# Designing a minibinder against a Legionella phage envelope protein

This site on a phage envelope protein from Legionella mixes oily side chains with charged and polar ones. A binder has to cover the phenylalanines, prolines and isoleucines without stranding the neighbouring lysines, amides and backbone groups, which lose their water as the surfaces meet.

Target sequence: MKPSTEAIAFIKQSLDGCFNNTIIFPEHVKKLAEMGVIRYEVDLKANHIDYYFNDKTTHREEIALTQTAVNNNFDKESVQKTISAIQQQMIDYPTFLERIVAAGTQKYVVDIIAQQVIYQGMEEQLIEDFPKTEQKQSIPCE

Starting binder, 63 residues: GSSSRFPSFSAEAAREIFRAPREALARNFRENGDSELLELFVSYGLKNGDYDAADRAIDRILQ

The predicted pose of the binder on its target:
């Protein structure tokens, strides 16, 4: 069984938007989640993305772009700085990918259910939770 | 300790992303009886606290 033609077409369009800066990461993730994607894995060594749907189907997209030599030394600080840079809109997504690869990232996982991104090097990883709002705004009425 | 979290987006966007899979997960539960993903979804919503409205909506769907 495989995902719908509509879901696959959207994945291709949205991924292209990420690479040309017409779609930002949260919009991409939100739409994937609406279509039933629970997790996706960006393999920066093999240059593909695997999308996992809630019904246990999968879809793979090849990434035509990126990298350079594999770095087996995972530099967490460099990855964290790169994350901050894209968050502040100082760099674009292709530059973000180049820098995390240079810092030793071999794969990253966006876990939509757990709301975290896991950056994986050869023997180490960095877990980044999605941003949280302050709980103090629990309002007595709806 | 804990490093920068959710580096690419705001907390408001994260809340919207949390709510986004809700209908697909509910449908999968109804059609396939697989409660594992829905239980994880509920557990993370309760743990994060910002998603209480989504949690109530999930309860209504499961009735």
């Amino acid at each position: 069984m495989k995902p719908s033609t509509e879901a696959i077409a959207f994945i291709k369009q949205s991924l292209d938007g990420c690479f040309n800066n017409t779609i930002i990461f949260p919009e991409h993730v939100k739409k994937l989640a609406e279509m039933g994607v629970i997790r996706y894995e960006v393999d920066l060594k093999a240059n593909h993305i695997d999308y996992y749907f809630n019904d246990k189907t999968t879809h793979r997209e090849e990434i035509a772009l990126t990298q350079t030599a594999v770095n087996n030394n995972f530099d967490k600080e460099s990855v964290q700085k790169t994350i901050s840079a894209i968050q502040q809109q100082m760099i674009d997504y292709p530059t973000f990918l180049e820098r995390i690869v240079a810092a030793g990232t071999q794969k990253y996982v966006v876990d939509i259910i757990a709301q975290q991104v896991i950056y994986q090097g050869m023997e180490e990883q960095l877990i980044e939770d999605f941003p949280k709002t302050e709980q103090k705004q629990s309002i007595p009425c709806e | 300790g804990s490093s920068s979290r959710f580096p690419s987006f705001s907390a408001e966007a994260a809340r919207e992303i949390f709510r986004a899979p809700r209908e697909a997960l509910a449908r999968n539960f109804r059609e396939n009886g697989d409660s594992e993903l829905l239980e994880l979804f509920v557990s993370y919503g309760l743990k994060n606290g910002d998603y209480d409205a989504a949690d109530r909506a999930i309860d209504r769907i499961l009735q």

However plausible they look, all structures and binding effects here are predictions, with nothing measured. Each design is made from, and compared with, the best so far, called the incumbent. Edits always refer to the binder.

## 1. p.Ser8Arg + p.Leu25Tyr

This design ranks far lower than the start and has no reliable pose. Originally, loop residue Ser8 grazes target Pro26, Ile86 and Gln87, while Leu25 in the first helix rests on target Asn54. Both replacements are larger, so crowding is possible, but neither can be blamed individually.

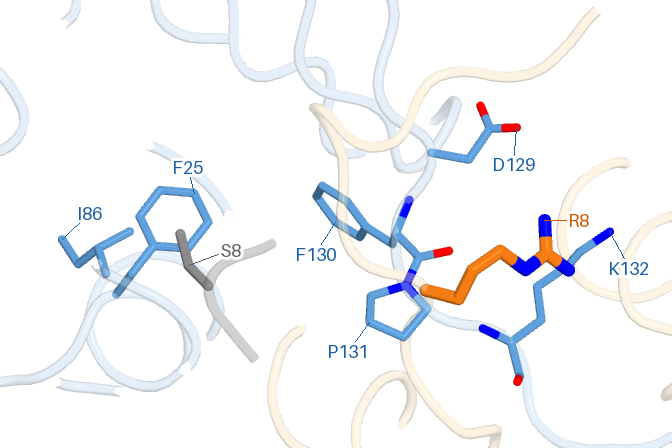
Close-up of p.Ser8Arg laid onto the earlier pose near target Phe25, Ile86 and Pro131, with the old side chain gray, the new one orange and target residues blue. Throughout, dashed lines are the polar contacts of just the one model drawn; the discussion ignores those that don't recur across predictions.

## 2. p.Ser10Thr + p.Ala11Pro

Predicted binding is stronger, making this the incumbent. Loop position 10 only brushes target Pro131 either way. Position 11, at the start of the first helix, trades target Lys132 and Thr133 for Pro131 and Lys132. Proline often suits a helix's first turn and may steady this one, though the two edits share the credit.

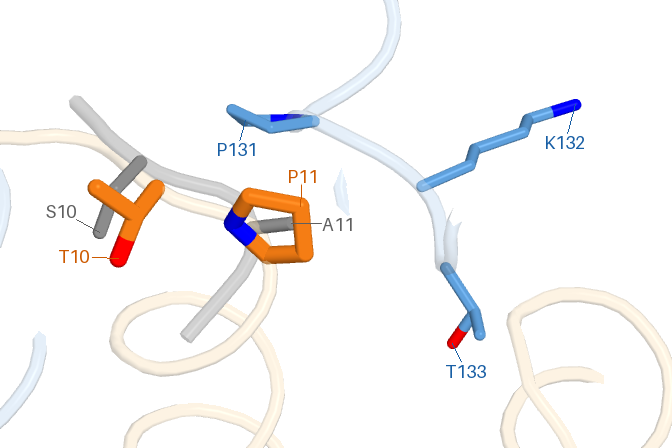
The p.Ser10Thr and p.Ala11Pro edits beside target Pro131, Lys132 and Thr133.

## 3. p.Ala20Val

The design is predicted to bind worse and is dropped. Valine touches the same target residues as alanine in this first-helix position: Lys30, Ala33 and Glu34. Elsewhere some contacts form, but binder Glu16 stops packing on target Lys30, and binder Ile17 leaves target Phe130. The branched side chain may nudge the helix out of its seat.

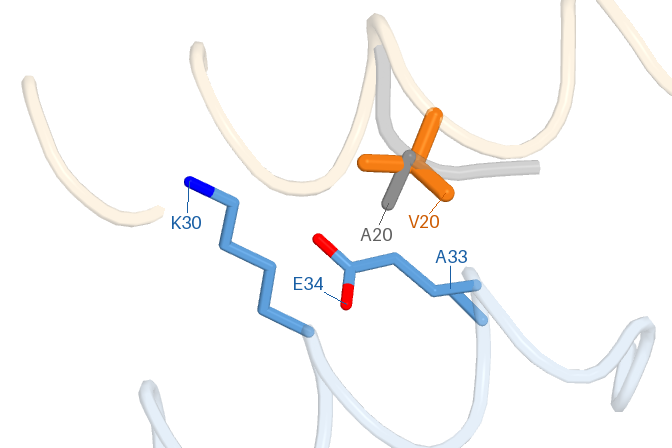
The p.Ala20Val edit with target Lys30, Ala33 and Glu34.

## 4. p.Ser8Asn + p.Phe18Leu + p.Leu25Thr

Predicted binding is much weaker, with no dependable pose. In the incumbent, Ser8 and first-helix Phe18 hardly reach the target, and Leu25 packs against target Asn54. Shrinking two hydrophobic residues could undermine the binder's own fold. Positions 8 and 25 also changed together in design 1, so their effects remain entangled.

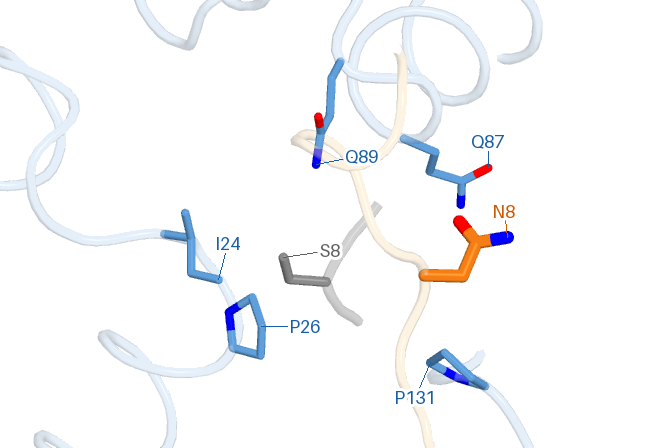
The p.Ser8Asn variant overlaid on the earlier pose, near target Ile24, Pro26 and Gln89.

## 5. p.Phe9Tyr

This one ranks lower, and its placement becomes uncertain. Phe9, in the loop before the first helix, sits against target Phe25, Pro26, Phe130 and Pro131. Tyrosine adds only a hydroxyl, which suggests that this nonpolar patch has no room or no hydrogen-bond partner for it.

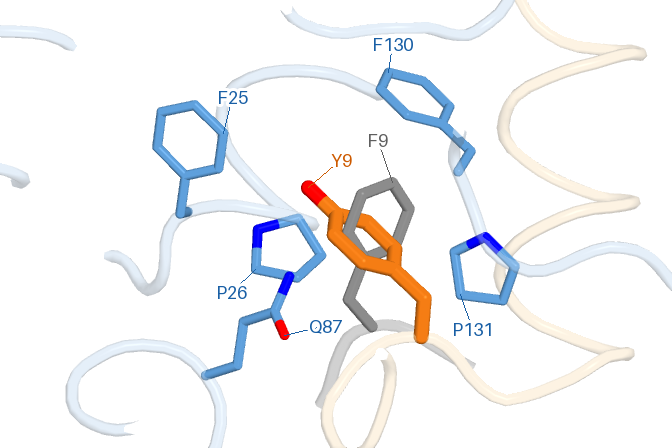
The p.Phe9Tyr edit among target Phe25, Pro26, Phe130 and Pro131.

## 6. p.Pro21Leu

The design is predicted to bind far better and becomes the incumbent. Proline, midway along the first helix, packs only on target Ala33. Leucine keeps that contact and reaches target Ile112 and Ile113, while binder Leu40 and Phe41 also settle on target Ile113. The gain probably comes from burying more hydrophobic surface, and from restoring the backbone NH that proline denies a helix.

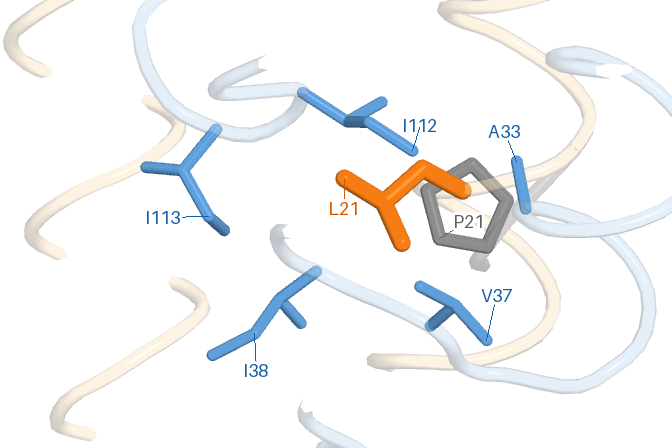
The p.Pro21Leu edit near target Ala33, Ile112 and Ile113.

## 7. p.Glu23Arg

Predicted binding is essentially unchanged, so the incumbent stays. Glu23 in the first helix has no steady partner, whereas arginine forms a salt bridge with target Glu34. An exposed ion pair often barely repays the cost of shedding water and immobilising a long side chain.

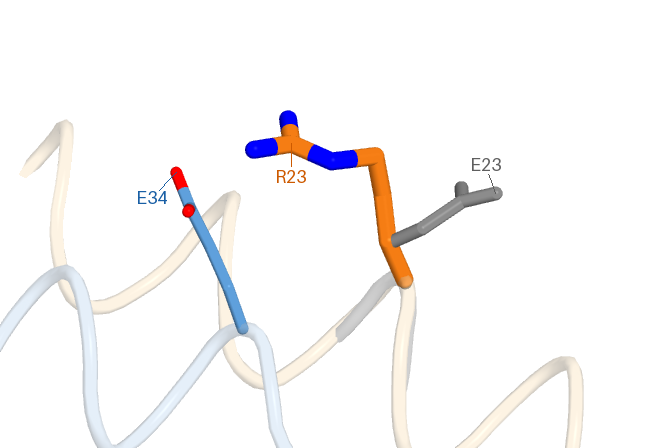
The p.Glu23Arg edit and target Glu34.

## 8. p.Ser3Ala

The design ranks about level and is not kept. Neither residue makes lasting target contact from this spot in the N-terminal tail, so the hydroxyl appears dispensable.

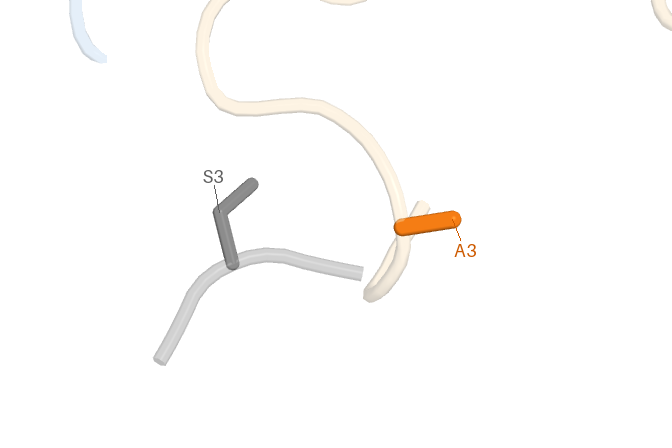
The p.Ser3Ala edit, with the old binder laid onto the new pose and no target residue close enough to draw.

## 9. p.Arg15Ile + p.Ala24Val

Again predicted binding hardly moves, and the incumbent stands. Both edits lie in the first helix. Ile15 packs on target Thr133, where arginine had no steady contact. Val24 meets target Glu34 and Gly36 but lacks alanine's backbone hydrogen bond to target Asn54, and binder Ala20 and Leu25 lose packing. Gains and losses may simply cancel.

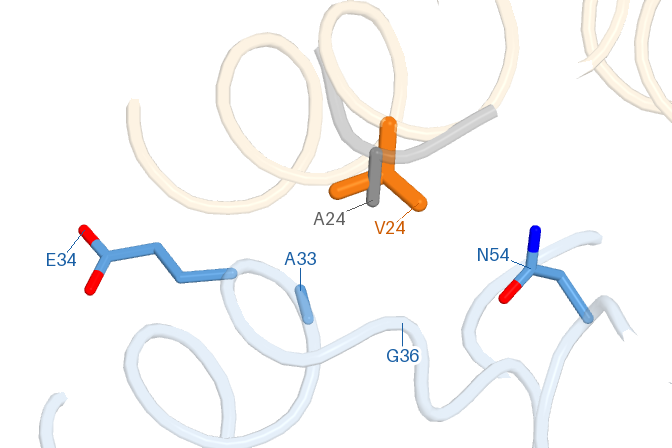
The p.Ala24Val edit beside target Glu34, Gly36 and Asn54.

## 10. p.Phe6Tyr + p.Phe9Ile

This pair is predicted to bind worse and is discarded. Loop position 6 touches the target only lightly in both versions. Ile9 keeps all four of phenylalanine's partners, but binder Ile17 loses target Pro26. A smaller, branched side chain may cover the patch less fully than a flat ring, although Tyr6 could also contribute.

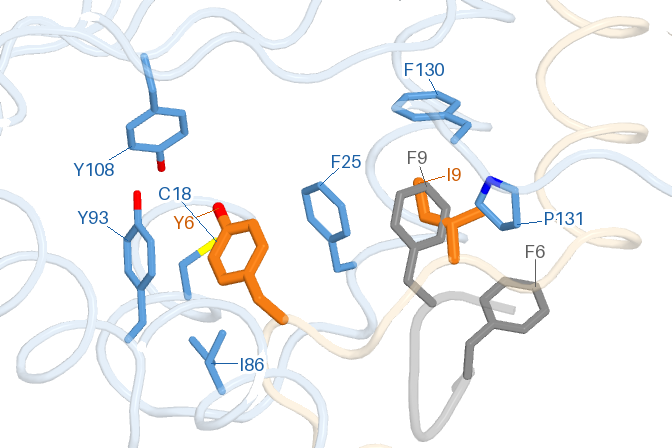
The p.Phe6Tyr and p.Phe9Ile edits near target Phe25, Ile86, Phe130 and Pro131.

## 11. p.Phe9Leu + p.Ala14Arg

The result ranks lower than the incumbent. Leu9 retains the same four partners. In the first helix, Ala14 packed on target Phe130, while arginine adds hydrogen bonds to target Gln115 and the backbone of target Phe130 and Pro131. However, the pose shifts, and binder Pro11 and Ile17 lose packing. Arginine's bulk, the missing ring, or both could be responsible.

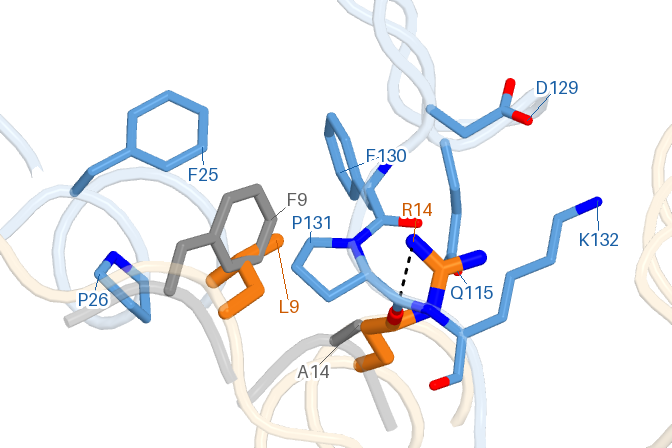
The p.Phe9Leu and p.Ala14Arg edits with target Phe25, Gln115, Phe130 and Pro131.

## 12. p.Phe9Glu + p.Asp34Arg

Predicted binding is far weaker, and no trustworthy pose emerges. Asp34, in the loop between the helices, only skims target Lys56, though reversing its charge might cause repulsion. The likelier problem is a carboxylate replacing Phe9 on a nonpolar patch, where it would be costly to bury.

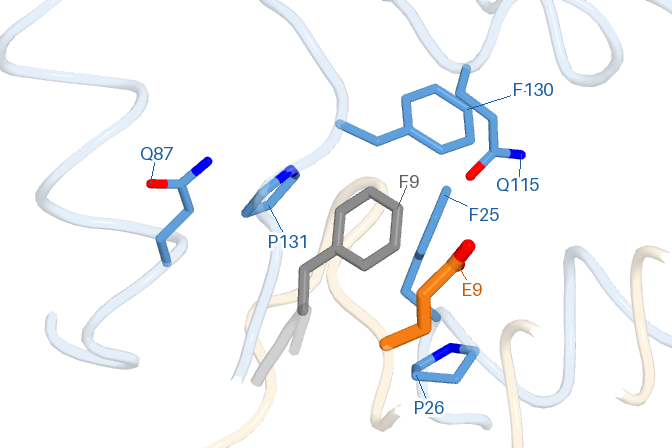
The p.Phe9Glu edit near target Phe25, Pro26, Phe130 and Pro131.

## 13. p.Ala24Ser + p.Arg27Glu + p.Phe41Leu

This design ranks higher and takes over as incumbent. Ser24 keeps the backbone hydrogen bond to target Asn54 and adds a bond to the backbone of target Ala33. Further along the first helix, Glu27 gives up arginine's bond to the backbone of target Glu34. In the second helix, Leu41 makes less contact with target Ile113 than phenylalanine did. Serine's bond is the visible gain, but no design tests it alone.

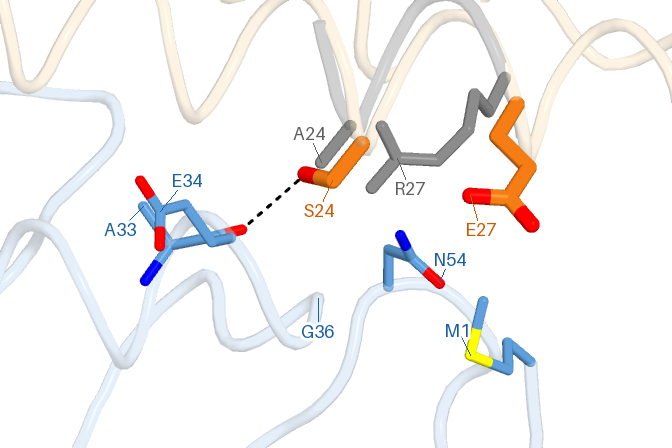
The p.Ala24Ser and p.Arg27Glu edits beside target Ala33, Glu34 and Asn54.

## 14. p.Phe18Tyr

The ranking is about the same, and the edit is left behind. Either ring merely brushes target Gln115 from the first helix. The hydroxyl that was costly at position 9 seems harmless here, perhaps because it can stay in water.

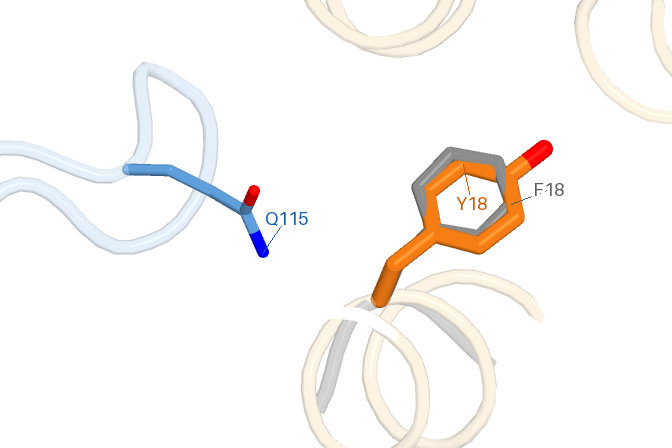
The p.Phe18Tyr edit next to target Gln115.

## 15. p.Ser2Pro + p.Asn48Arg

The design is predicted to bind worse, leaving the incumbent in place. In the tail, Pro2 grazes target Gln89, where serine had no steady contact. In the second helix, Asn48 bonds to the backbone of target Ala114, while arginine instead bonds to target Gln115, Phe130 and Pro131. Meanwhile binder Ile17 loses target Pro26 and Phe130, and binder Phe6 loses its backbone bond to target Gln89. The new polar contacts may come at the expense of better ones.

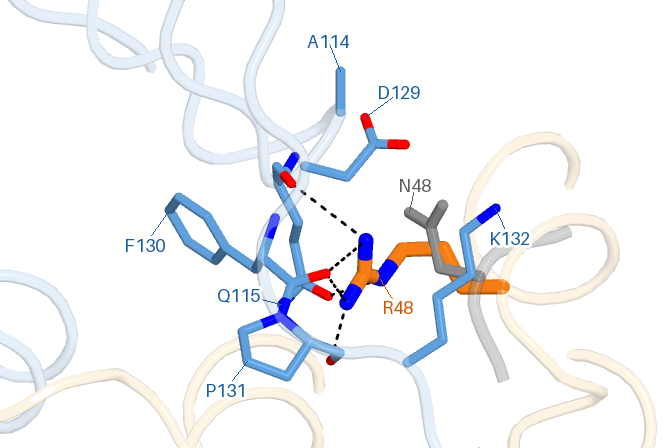
The p.Asn48Arg edit among target Ala114, Gln115, Phe130 and Pro131.

## 16. p.Pro11Val + p.Glu16Arg + p.Ser24Tyr

This combination ranks far lower and cannot be placed with confidence. Each edit hits a first-helix contact: Pro11 on target Pro131 and Lys132, Glu16's salt bridge with target Lys30, and Ser24's hydrogen bonds. Arginine could repel that lysine, and tyrosine may not fit where serine does, but the causes cannot be separated.

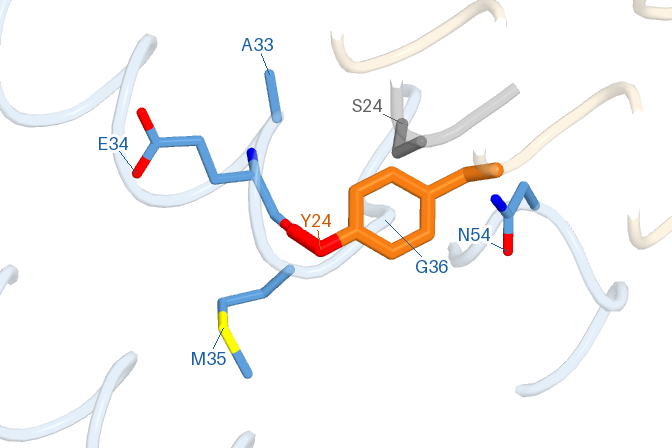
The p.Ser24Tyr edit near target Ala33, Glu34, Gly36 and Asn54.

## 17. p.Ala14Lys + p.Glu16His + p.Ala20Ser

Predicted binding is weaker, so these first-helix edits are not kept. Lys14 packs on target Gln115 instead of Phe130. His16 exchanges the salt bridge with target Lys30 for a hydrogen bond to target Glu34, and Ser20 packs closer to target Ala33 and Glu34. As in design 11, a long side chain at 14 accompanies a shifted pose and lost binder Pro11 contacts, hinting at limited space.

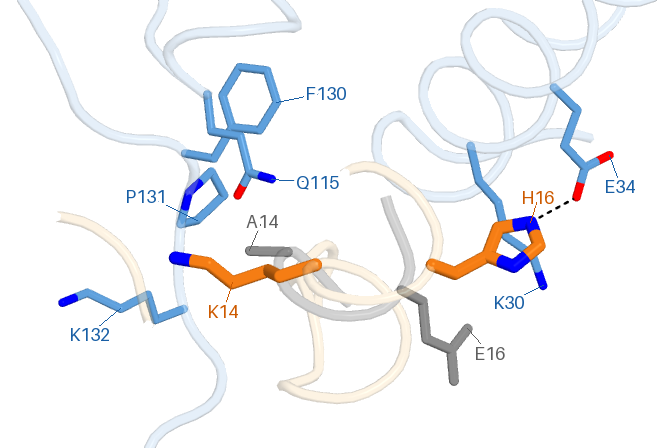
The p.Ala14Lys and p.Glu16His edits with target Lys30, Glu34, Gln115 and Phe130.

## What this target wants

The best overall is design 13, which ranks far higher than the start and has a confidently modelled interface. It carries p.Ser10Thr + p.Ala11Pro + p.Pro21Leu + p.Ala24Ser + p.Arg27Glu + p.Phe41Leu.

Final sequence: GSSSRFPSFTPEAAREIFRALRESLAENFRENGDSELLELLVSYGLKNGDYDAADRAIDRILQ

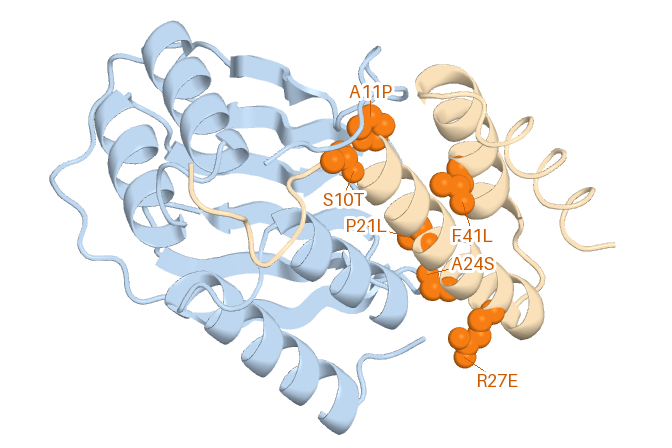
The whole final complex, with the target pale blue, the binder pale orange and side chains that differ from the start as orange spheres.

The predictions favor a hydrophobic base for the interface. Binder Phe9 covers target Phe25, Pro26, Phe130 and Pro131, and every design replacing it ranks lower. Binder Ile17 spans target Pro26, Val29, Lys30 and Phe130. Leucine at 21, the clearest single gain, reaches target Ile112 and Ile113, with binder Leu40 and Tyr44 also on target Ile113.

Around that base, the predictions favor small residues at binder positions 14, 20 and 24. With less certainty, they support binder Pro11, Glu16 opposite target Lys30, and Ser24 and Asn48 bonding to the target backbone. They argue against polar groups at 9, proline at 21, and long basic side chains at 14 or 48, whose extra contacts come with lost packing elsewhere.